Designing a minibinder against a DUF7710 protein

The binder covers a surface made of an exposed β-strand, the helix just before it and a nearby loop bearing aromatic and charged side chains. This surface belongs to the target, a DUF7710 domain-containing protein from Pseudomonadota. All structures and binding changes here come from a computational model that judges predicted interfaces, not from measurement.

Target sequence: MNEHHQQKWIWVFTGESAQFCSAVFDDKALAEEWIRSQSVSGVLTRMPLNLSAYDWATGAGHFVPRWDEQKTPRFIQRFSCASLEHGHYVDGMQG

Starting binder: PTYTLQQIVLLPDKEDGKTYFIYVVDVKDENGVITRKYIMVPIEEKFDEDGIENYEFLDKPPY

Backbone model:
Amino acid sequence: MNEHHQQKWIWVFTGESAQFCSAVFDDKALAEEWIRSQSVSGVLTRMPLNLSAYDWATGAGHFVPRWDEQKTPRFIQRFSCASLEHGHYVDGMQG
Amino acid sequence: PTYTLQQIVLLPDKEDGKTYFIYVVDVKDENGVITRKYIMVPIEEKFDEDGIENYEFLDKPPY
Repeated sequence: MNEHHQQKWIWVFTGESAQFCSAVFDDKALAEEWIRSQSVSGVLTRMPLNLSAYDWATGAGHFVPRWDEQKTPRFIQRFSCASLEHGHYVDGMQG
Repeated sequence: PTYTLQQIVLLPDKEDGKTYFIYVVDVKDENGVITRKYIMVPIEEKFDEDGIENYEFLDKPPY
């Protein structure tokens, strides 16, 4: 594998009480401007592009699966990590 | 009530030296109203999804 280690990151907004995200941005300032301008509430999370949260966490040694169940599709599809940079917003303002 | 496991969040804890999984659970009551609850489990403990009602539910995410 080549030594191209530049990981791209995106910002994903998921509204308060929402099941699905409603916006994605490649620039935090753009995300926060939209959040402020629309006075929305929710969580803005920094996510790796083209890399799952599970693969990010396991690939850097942040998480080592302990049981076979933690290597199953059902576990992987639900996985996230609080070390992914995120912010909580209420009525357009970071809380 | 009906319990649906929605997400599993690894929470590396910097304060007590322990790492937790946070299980994000949607709870549907008898009226069909869904509320989101959270369960904190040390990563050394195996989570029992079939016994989800036996865990202590938190109202706010601990992350």

The binder's first strand pairs with the target's strand: binder Ile8 and Leu10 make backbone hydrogen bonds to the stretch containing target Arg78, Ser80 and Ala82. Their side chains, with binder Phe21, meet an aromatic patch of target Phe63, Phe75 and Phe79. Each design below modifies the parent sequence, the best found so far, and all substitutions are in the binder.

The first design combines Gln7→Val, Arg36→Asp and Ile43→Val. Gln7, in the first strand, grazes target Arg78 and Ser80, loop residue Ile43 grazes target Arg66 and Trp67, and Arg36, in the third strand, has no stable target contact. Predicted binding is greatly reduced, and the model cannot place the binder reliably. Such light contacts do not explain so large a loss.

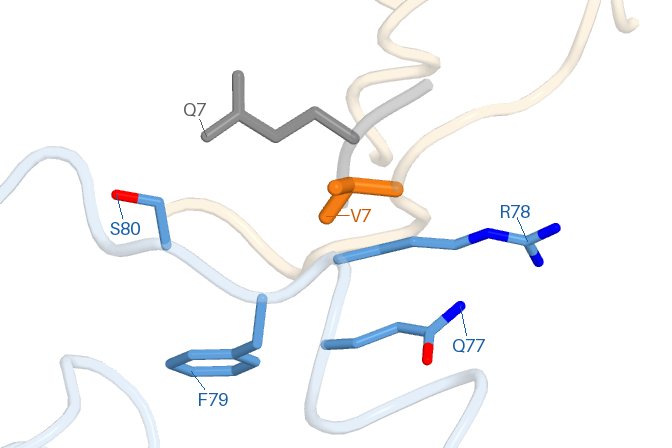
Gln7→Val, overlaid on the parent's pose near target Arg78 and Ser80, with the old side chain gray, the new one orange and target residues blue. Only one of the repeated predictions is pictured each time, with dashes for its possible hydrogen bonds; only those that persist from model to model count as bonds in the text.

Ile8→Phe and Val9→Ser change the middle of the pairing strand, where Ile8 rests on target Phe75 and Arg78 and Val9 lies across target Ser80, Cys81 and Ala82. This design ranks far lower, with no dependable binding geometry. The ring may be too bulky, or serine may give up useful nonpolar surface and strand preference.

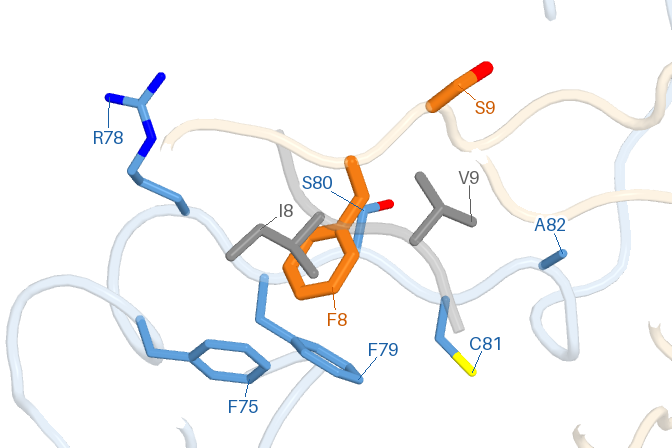
Ile8→Phe and Val9→Ser beside target Phe75 and Arg78 through Ala82.

Ile8→Trp alone replaces that same side chain against target Phe75 and Arg78. By the model, the design is much less likely to bind, and its placement is uncertain. Position 8 is responsible this time, probably because the large indole cannot fit while the backbones stay close enough to pair.

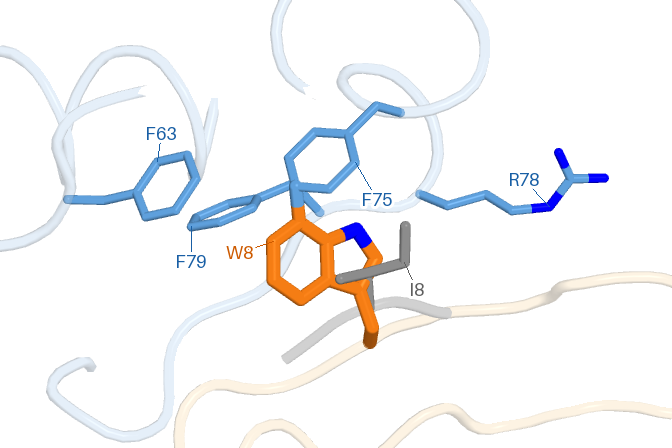
Ile8→Trp among target Phe63, Phe75, Arg78 and Phe79.

Next come Leu10→Ala and Lys46→Arg. Leu10 contacts target Phe63, Phe79 and Cys81, while Lys46, in a loop, lies against target Trp67 and Glu69. Predicted binding is improved, and both substitutions enter the parent sequence. Ala10 keeps the backbone bonds and still touches target Phe79 and Cys81, while Arg46 stays on target Trp67 and forms a salt bridge to Glu69. Binder Tyr63 also gains a backbone hydrogen bond to target His88. The smaller residue may let the strands settle together, though the salt bridge could equally account for the gain.

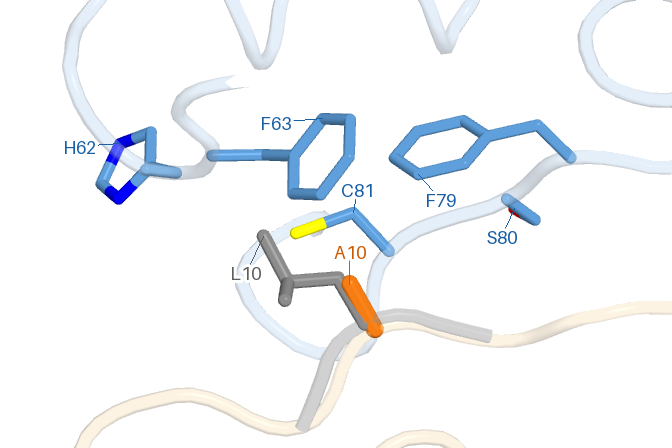
Leu10→Ala facing target Phe63, Phe79 and Cys81.

Val9→Ser, Ala10→Trp and Pro12→Thr alter first-strand residues that all touch target Cys81, with Val9 also on target Ala82 and Ala10 on target Phe79. The design is predicted to bind far more weakly, and no convincing complex emerges. Crowding by tryptophan is plausible, but cannot be separated from the other changes.

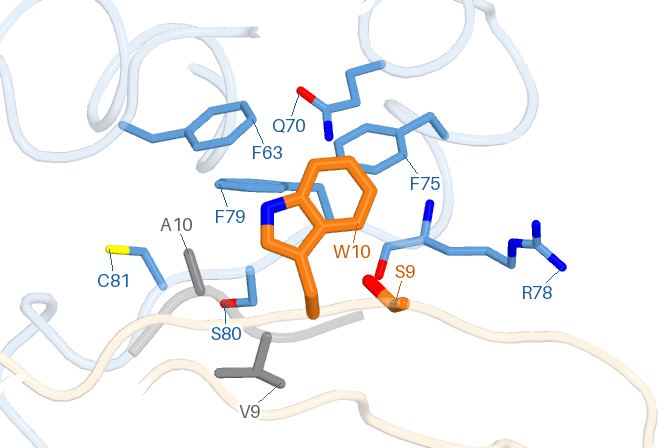
Ala10→Trp and Val9→Ser, overlaid on the parent's pose near target Phe63, Phe79 and Cys81.

Leu11→Tyr changes a first-strand residue that only brushes target Ala82. The design ranks higher and becomes the parent sequence. Tyr11 sits more fully against target Ala82, so its broad ring probably covers this spot better, even though some contacts elsewhere, such as binder Pro12 with target Cys81, are lost.

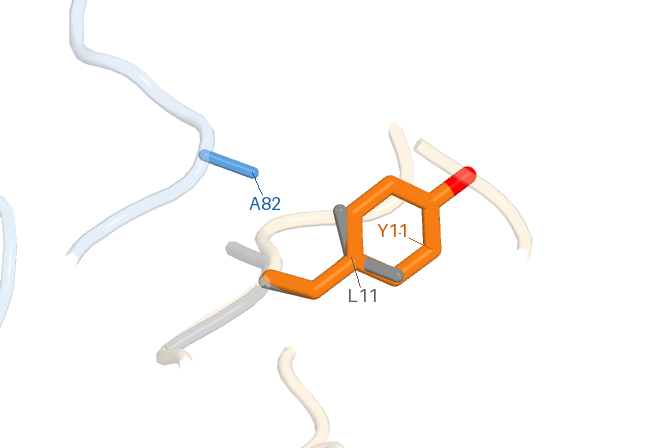
Leu11→Tyr next to target Ala82.

Phe21→Met is paired with Val33→Thr. Phe21 reaches from the second strand to target Phe63 and Phe75, whereas Val33, in the third, makes no lasting target contact. The pair is predicted to improve binding and is carried forward. Met21 touches only target Phe63 here, and Thr33 stays off the interface. A flexible side chain may fit the aromatic patch more easily than a rigid ring, although an indirect effect of Thr33 is possible.

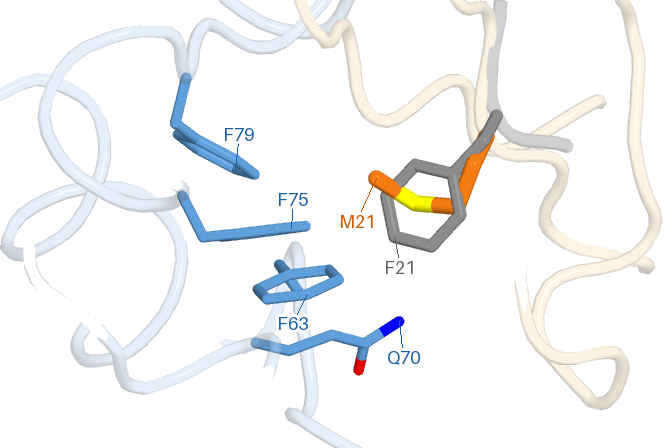
Phe21→Met near target Phe63, Gln70, Phe75 and Phe79.

Val9→Lys and Met21→Phe replace the valine on target Cys81 and Ala82 and the methionine on target Phe63. Predicted binding is sharply reduced. Lys9 still lies along target Ser80 to Ala82, and Phe21 regains target Phe75, so lost contacts are not the explanation. Partly burying lysine's charge may be costly, and restoring the ring may undo the previous gain.

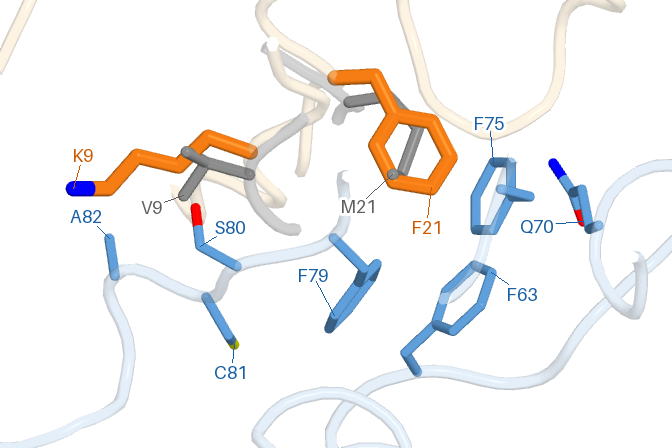
Val9→Lys and Met21→Phe with target Phe63, Phe75 and Ser80 through Ala82.

Another design carries Gln6→Trp, Ala10→Leu and Glu45→Ile. Ala10 now meets target Phe63, Phe79 and Cys81, while strand residue Gln6 skims target Arg78 and loop residue Glu45 skims target Trp67. It ranks far below the parent sequence. Trp6 reaches target Gln19, Ile45 has no regular partner, and Leu10 touches the same residues as alanine. The salt bridge from binder Glu49 to target Arg74 disappears. Extra bulk at position 10 may shift the binder, but the other substitutions could contribute.

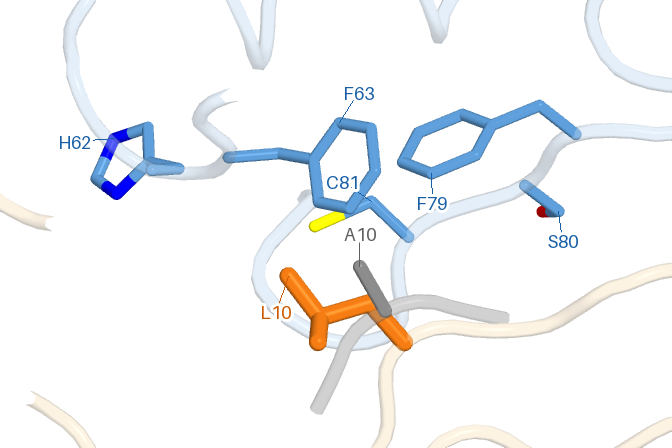
Ala10→Leu against target Phe63, Phe79 and Cys81.

Leu5→Glu and Tyr63→Ser act near opposite ends of the binder chain, where Leu5 leans on target Arg78 and Tyr63 on target Ala82. Together they are predicted to impair binding severely, leaving no well-defined complex. Although glutamate could in principle pair with arginine, both substitutions remove nonpolar surface that probably helps seat the binder.

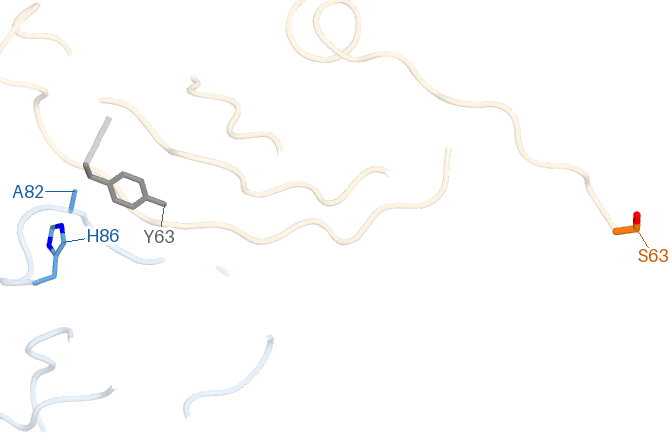
Tyr63→Ser, overlaid on the parent's pose near target Ala82 and His86.

Leu5→Asp and Gln7→Tyr both concern target Arg78: Leu5 lies against it, and Gln7 now hydrogen-bonds to its backbone. The model finds this design much less likely to bind and gives it no reliable position. A short acid may be a poor replacement for leucine's packing, and tyrosine may be unable to reproduce glutamine's hydrogen bond.

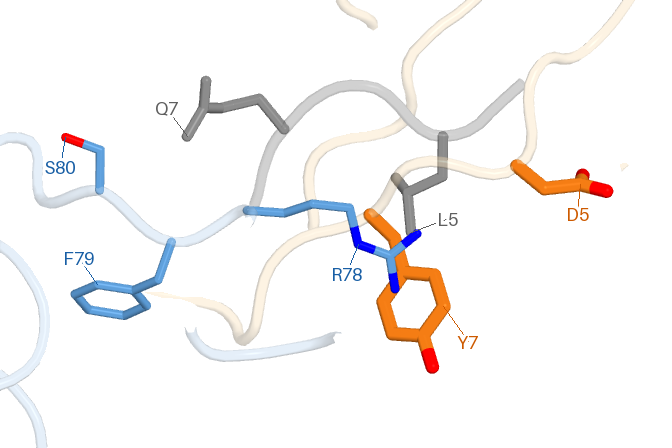
Gln7→Tyr and Leu5→Asp, overlaid on the parent's pose beside target Arg78, Phe79 and Ser80.

Val9→Phe comes with Arg46→Tyr. Val9 covers target Cys81 and Ala82, and Arg46 rests on target Trp67 while pairing with target Glu69. Binding is predicted to be much weaker. Phe9 touches target Ser80 and Cys81, and Tyr46 keeps target Trp67 but cannot form the salt bridge. Binder Ala10 loses target Cys81 and binder Tyr63 loses target Ala82, suggesting that a ring at position 9 displaces its neighbors.

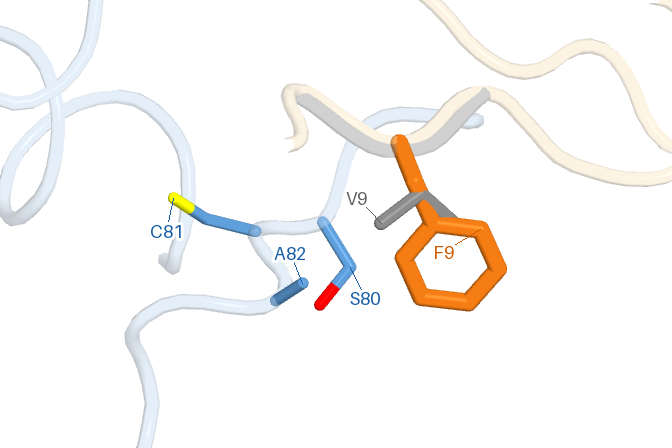
Val9→Phe over target Ser80, Cys81 and Ala82.

Val9→Tyr and Arg46→Lys start from those same contacts. This design also ranks far lower. Tyr9 touches only target Ser80, and Lys46 retains target Trp67 without the salt bridge. Binder Ala10 again loses target Cys81, and binder Tyr63 trades target Ala82 for His88. The repeated pattern supports crowding at position 9, although both designs also remove the arginine.

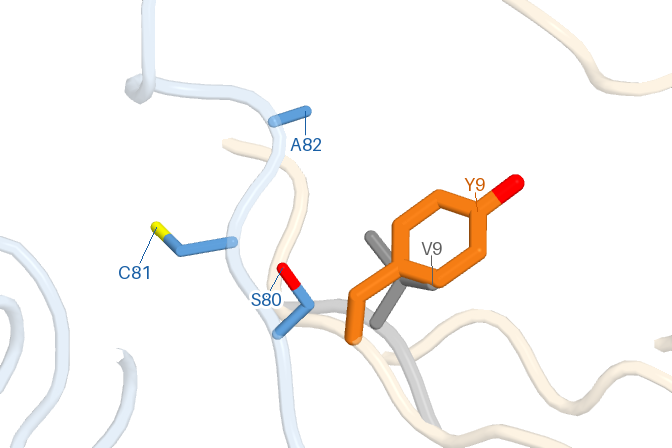
Val9→Tyr over target Ser80, Cys81 and Ala82.

Ile8→Leu, Tyr11→Phe and Glu49→Asp each exchange a residue for a close relative. Ile8 contacts target Phe75 and Arg78, Tyr11 contacts target Ala82, and loop residue Glu49 forms salt bridges with target Arg74 and Arg78. Predicted binding is greatly reduced, with no trustworthy arrangement of the chains. Leucine lacks isoleucine's strand-favoring β-branch, phenylalanine lacks the hydroxyl, and aspartate has a shorter reach. Any of these could matter.

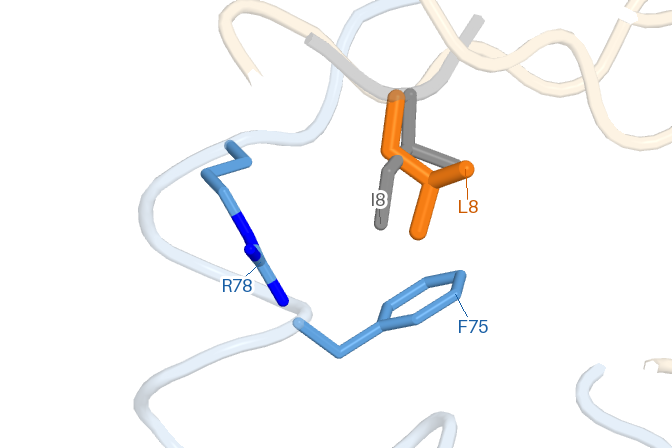
Ile8→Leu, overlaid on the parent's pose beside target Phe75 and Arg78.

Met21→Tyr and Arg46→Phe put rings in place of the methionine on target Phe63 and the arginine on target Trp67 and Glu69. The result is much less likely to bind, by the model. Tyr21 adds contact with target Phe75 and a hydrogen bond to target Gln70, but Phe46 makes no persistent contact. Losing the arginine may outweigh those additions, or the ring at position 21 may itself fit poorly.

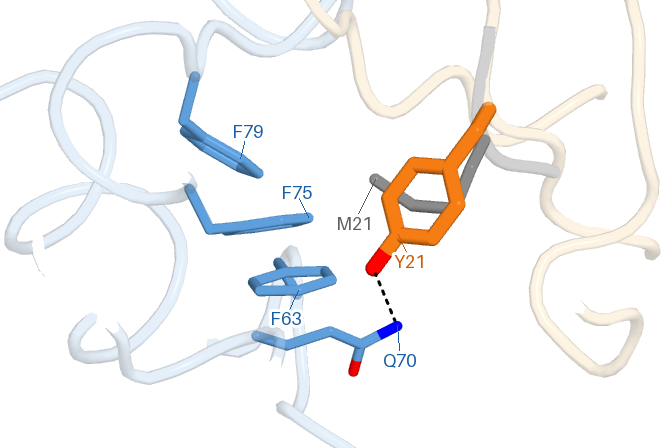
Met21→Tyr among target Phe63, Gln70, Phe75 and Phe79.

Thr2→Glu, Glu44→Asp and Gly51→Asn follow. Neither Thr2, in the first strand, nor Gly51, in a loop, has a regular target partner, and loop residue Glu44 only grazes target Arg66 and Trp67. The design is predicted to bind more tightly, and all three substitutions are kept. Asp44 forms a salt bridge with target Arg66, while Glu2 and Asn51 remain off the interface. The shorter acid may position its charge better, though its effect is not isolated.

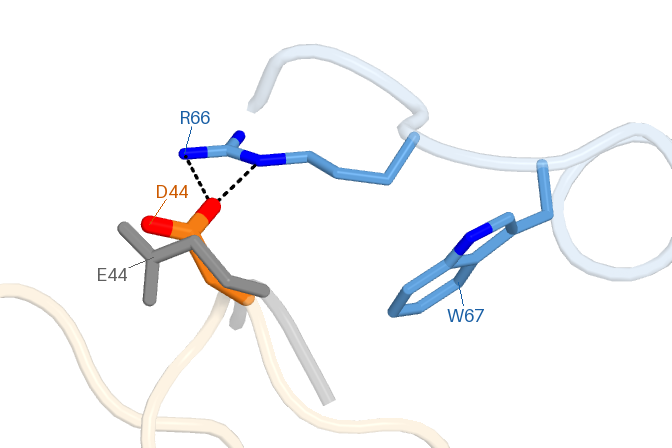
Glu44→Asp beside target Arg66 and Trp67.

Ala10→Met lengthens the side chain facing target Phe63 and Phe79. The design ranks far lower, so alanine stays. Met10 keeps the backbone bonds and reaches target His62, and new contacts appear along the strand. However, binder Asp44 loses its salt bridge, binder Met21 loses a regained contact with target Phe75, and binder Tyr63 loses its bond to target His88. Bulk here seems to shift the binder away from its other supports.

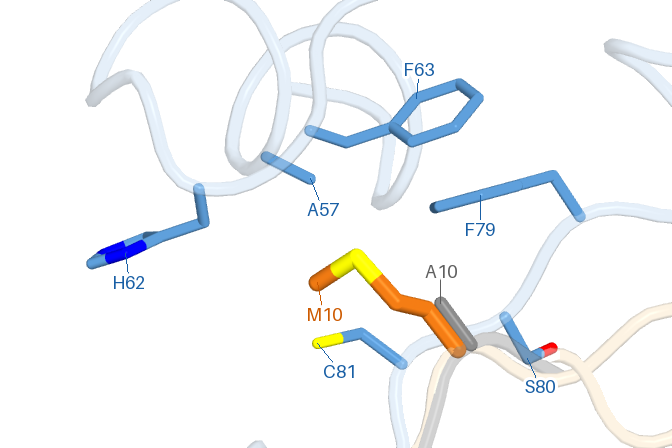
Ala10→Met near target His62, Phe63, Phe79 and Cys81.

The best design overall carries Thr2→Glu, Leu10→Ala, Leu11→Tyr, Phe21→Met, Val33→Thr, Glu44→Asp, Lys46→Arg and Gly51→Asn. It ranks far higher than the starting binder, and its interface is predicted with confidence.

Final binder: PEYTLQQIVAYPDKEDGKTYMIYVVDVKDENGTITRKYIMVPIDERFDEDNIENYEFLDKPPY

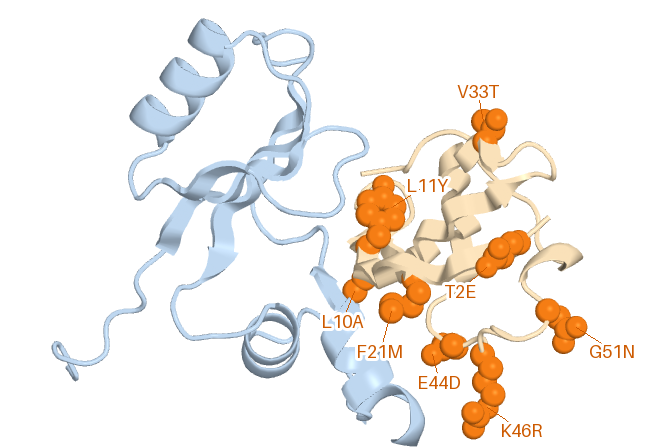
The final complex, with the target pale blue, the binder pale orange and side chains that differ from the start as orange spheres.

For this target, the predictions favor a binder strand that pairs through positions 8 and 10 with target Arg78 to Ala82 and carries compact nonpolar side chains: isoleucine at 8, valine at 9 and alanine at 10. Around it, they favor Tyr11 on target Ala82 and, on the evidence of combined substitutions, Tyr63 there too, Leu5 on target Arg78 and a flexible Met21 on the aromatic patch. In the binder's loops, the preferred design sets Asp44 against target Arg66, Glu49 against target Arg74 and Arg78, and Arg46 on target Trp67.

The clearest things to avoid are tryptophan at binder position 8 and methionine at 10, each predicted to impair binding greatly on its own. Designs with polar or aromatic residues at 9, acids at 5 or rings at 46 also rank far lower, though always with other substitutions present. The predictions favor a close fit along the paired strand over larger side chains that merely touch more of the target.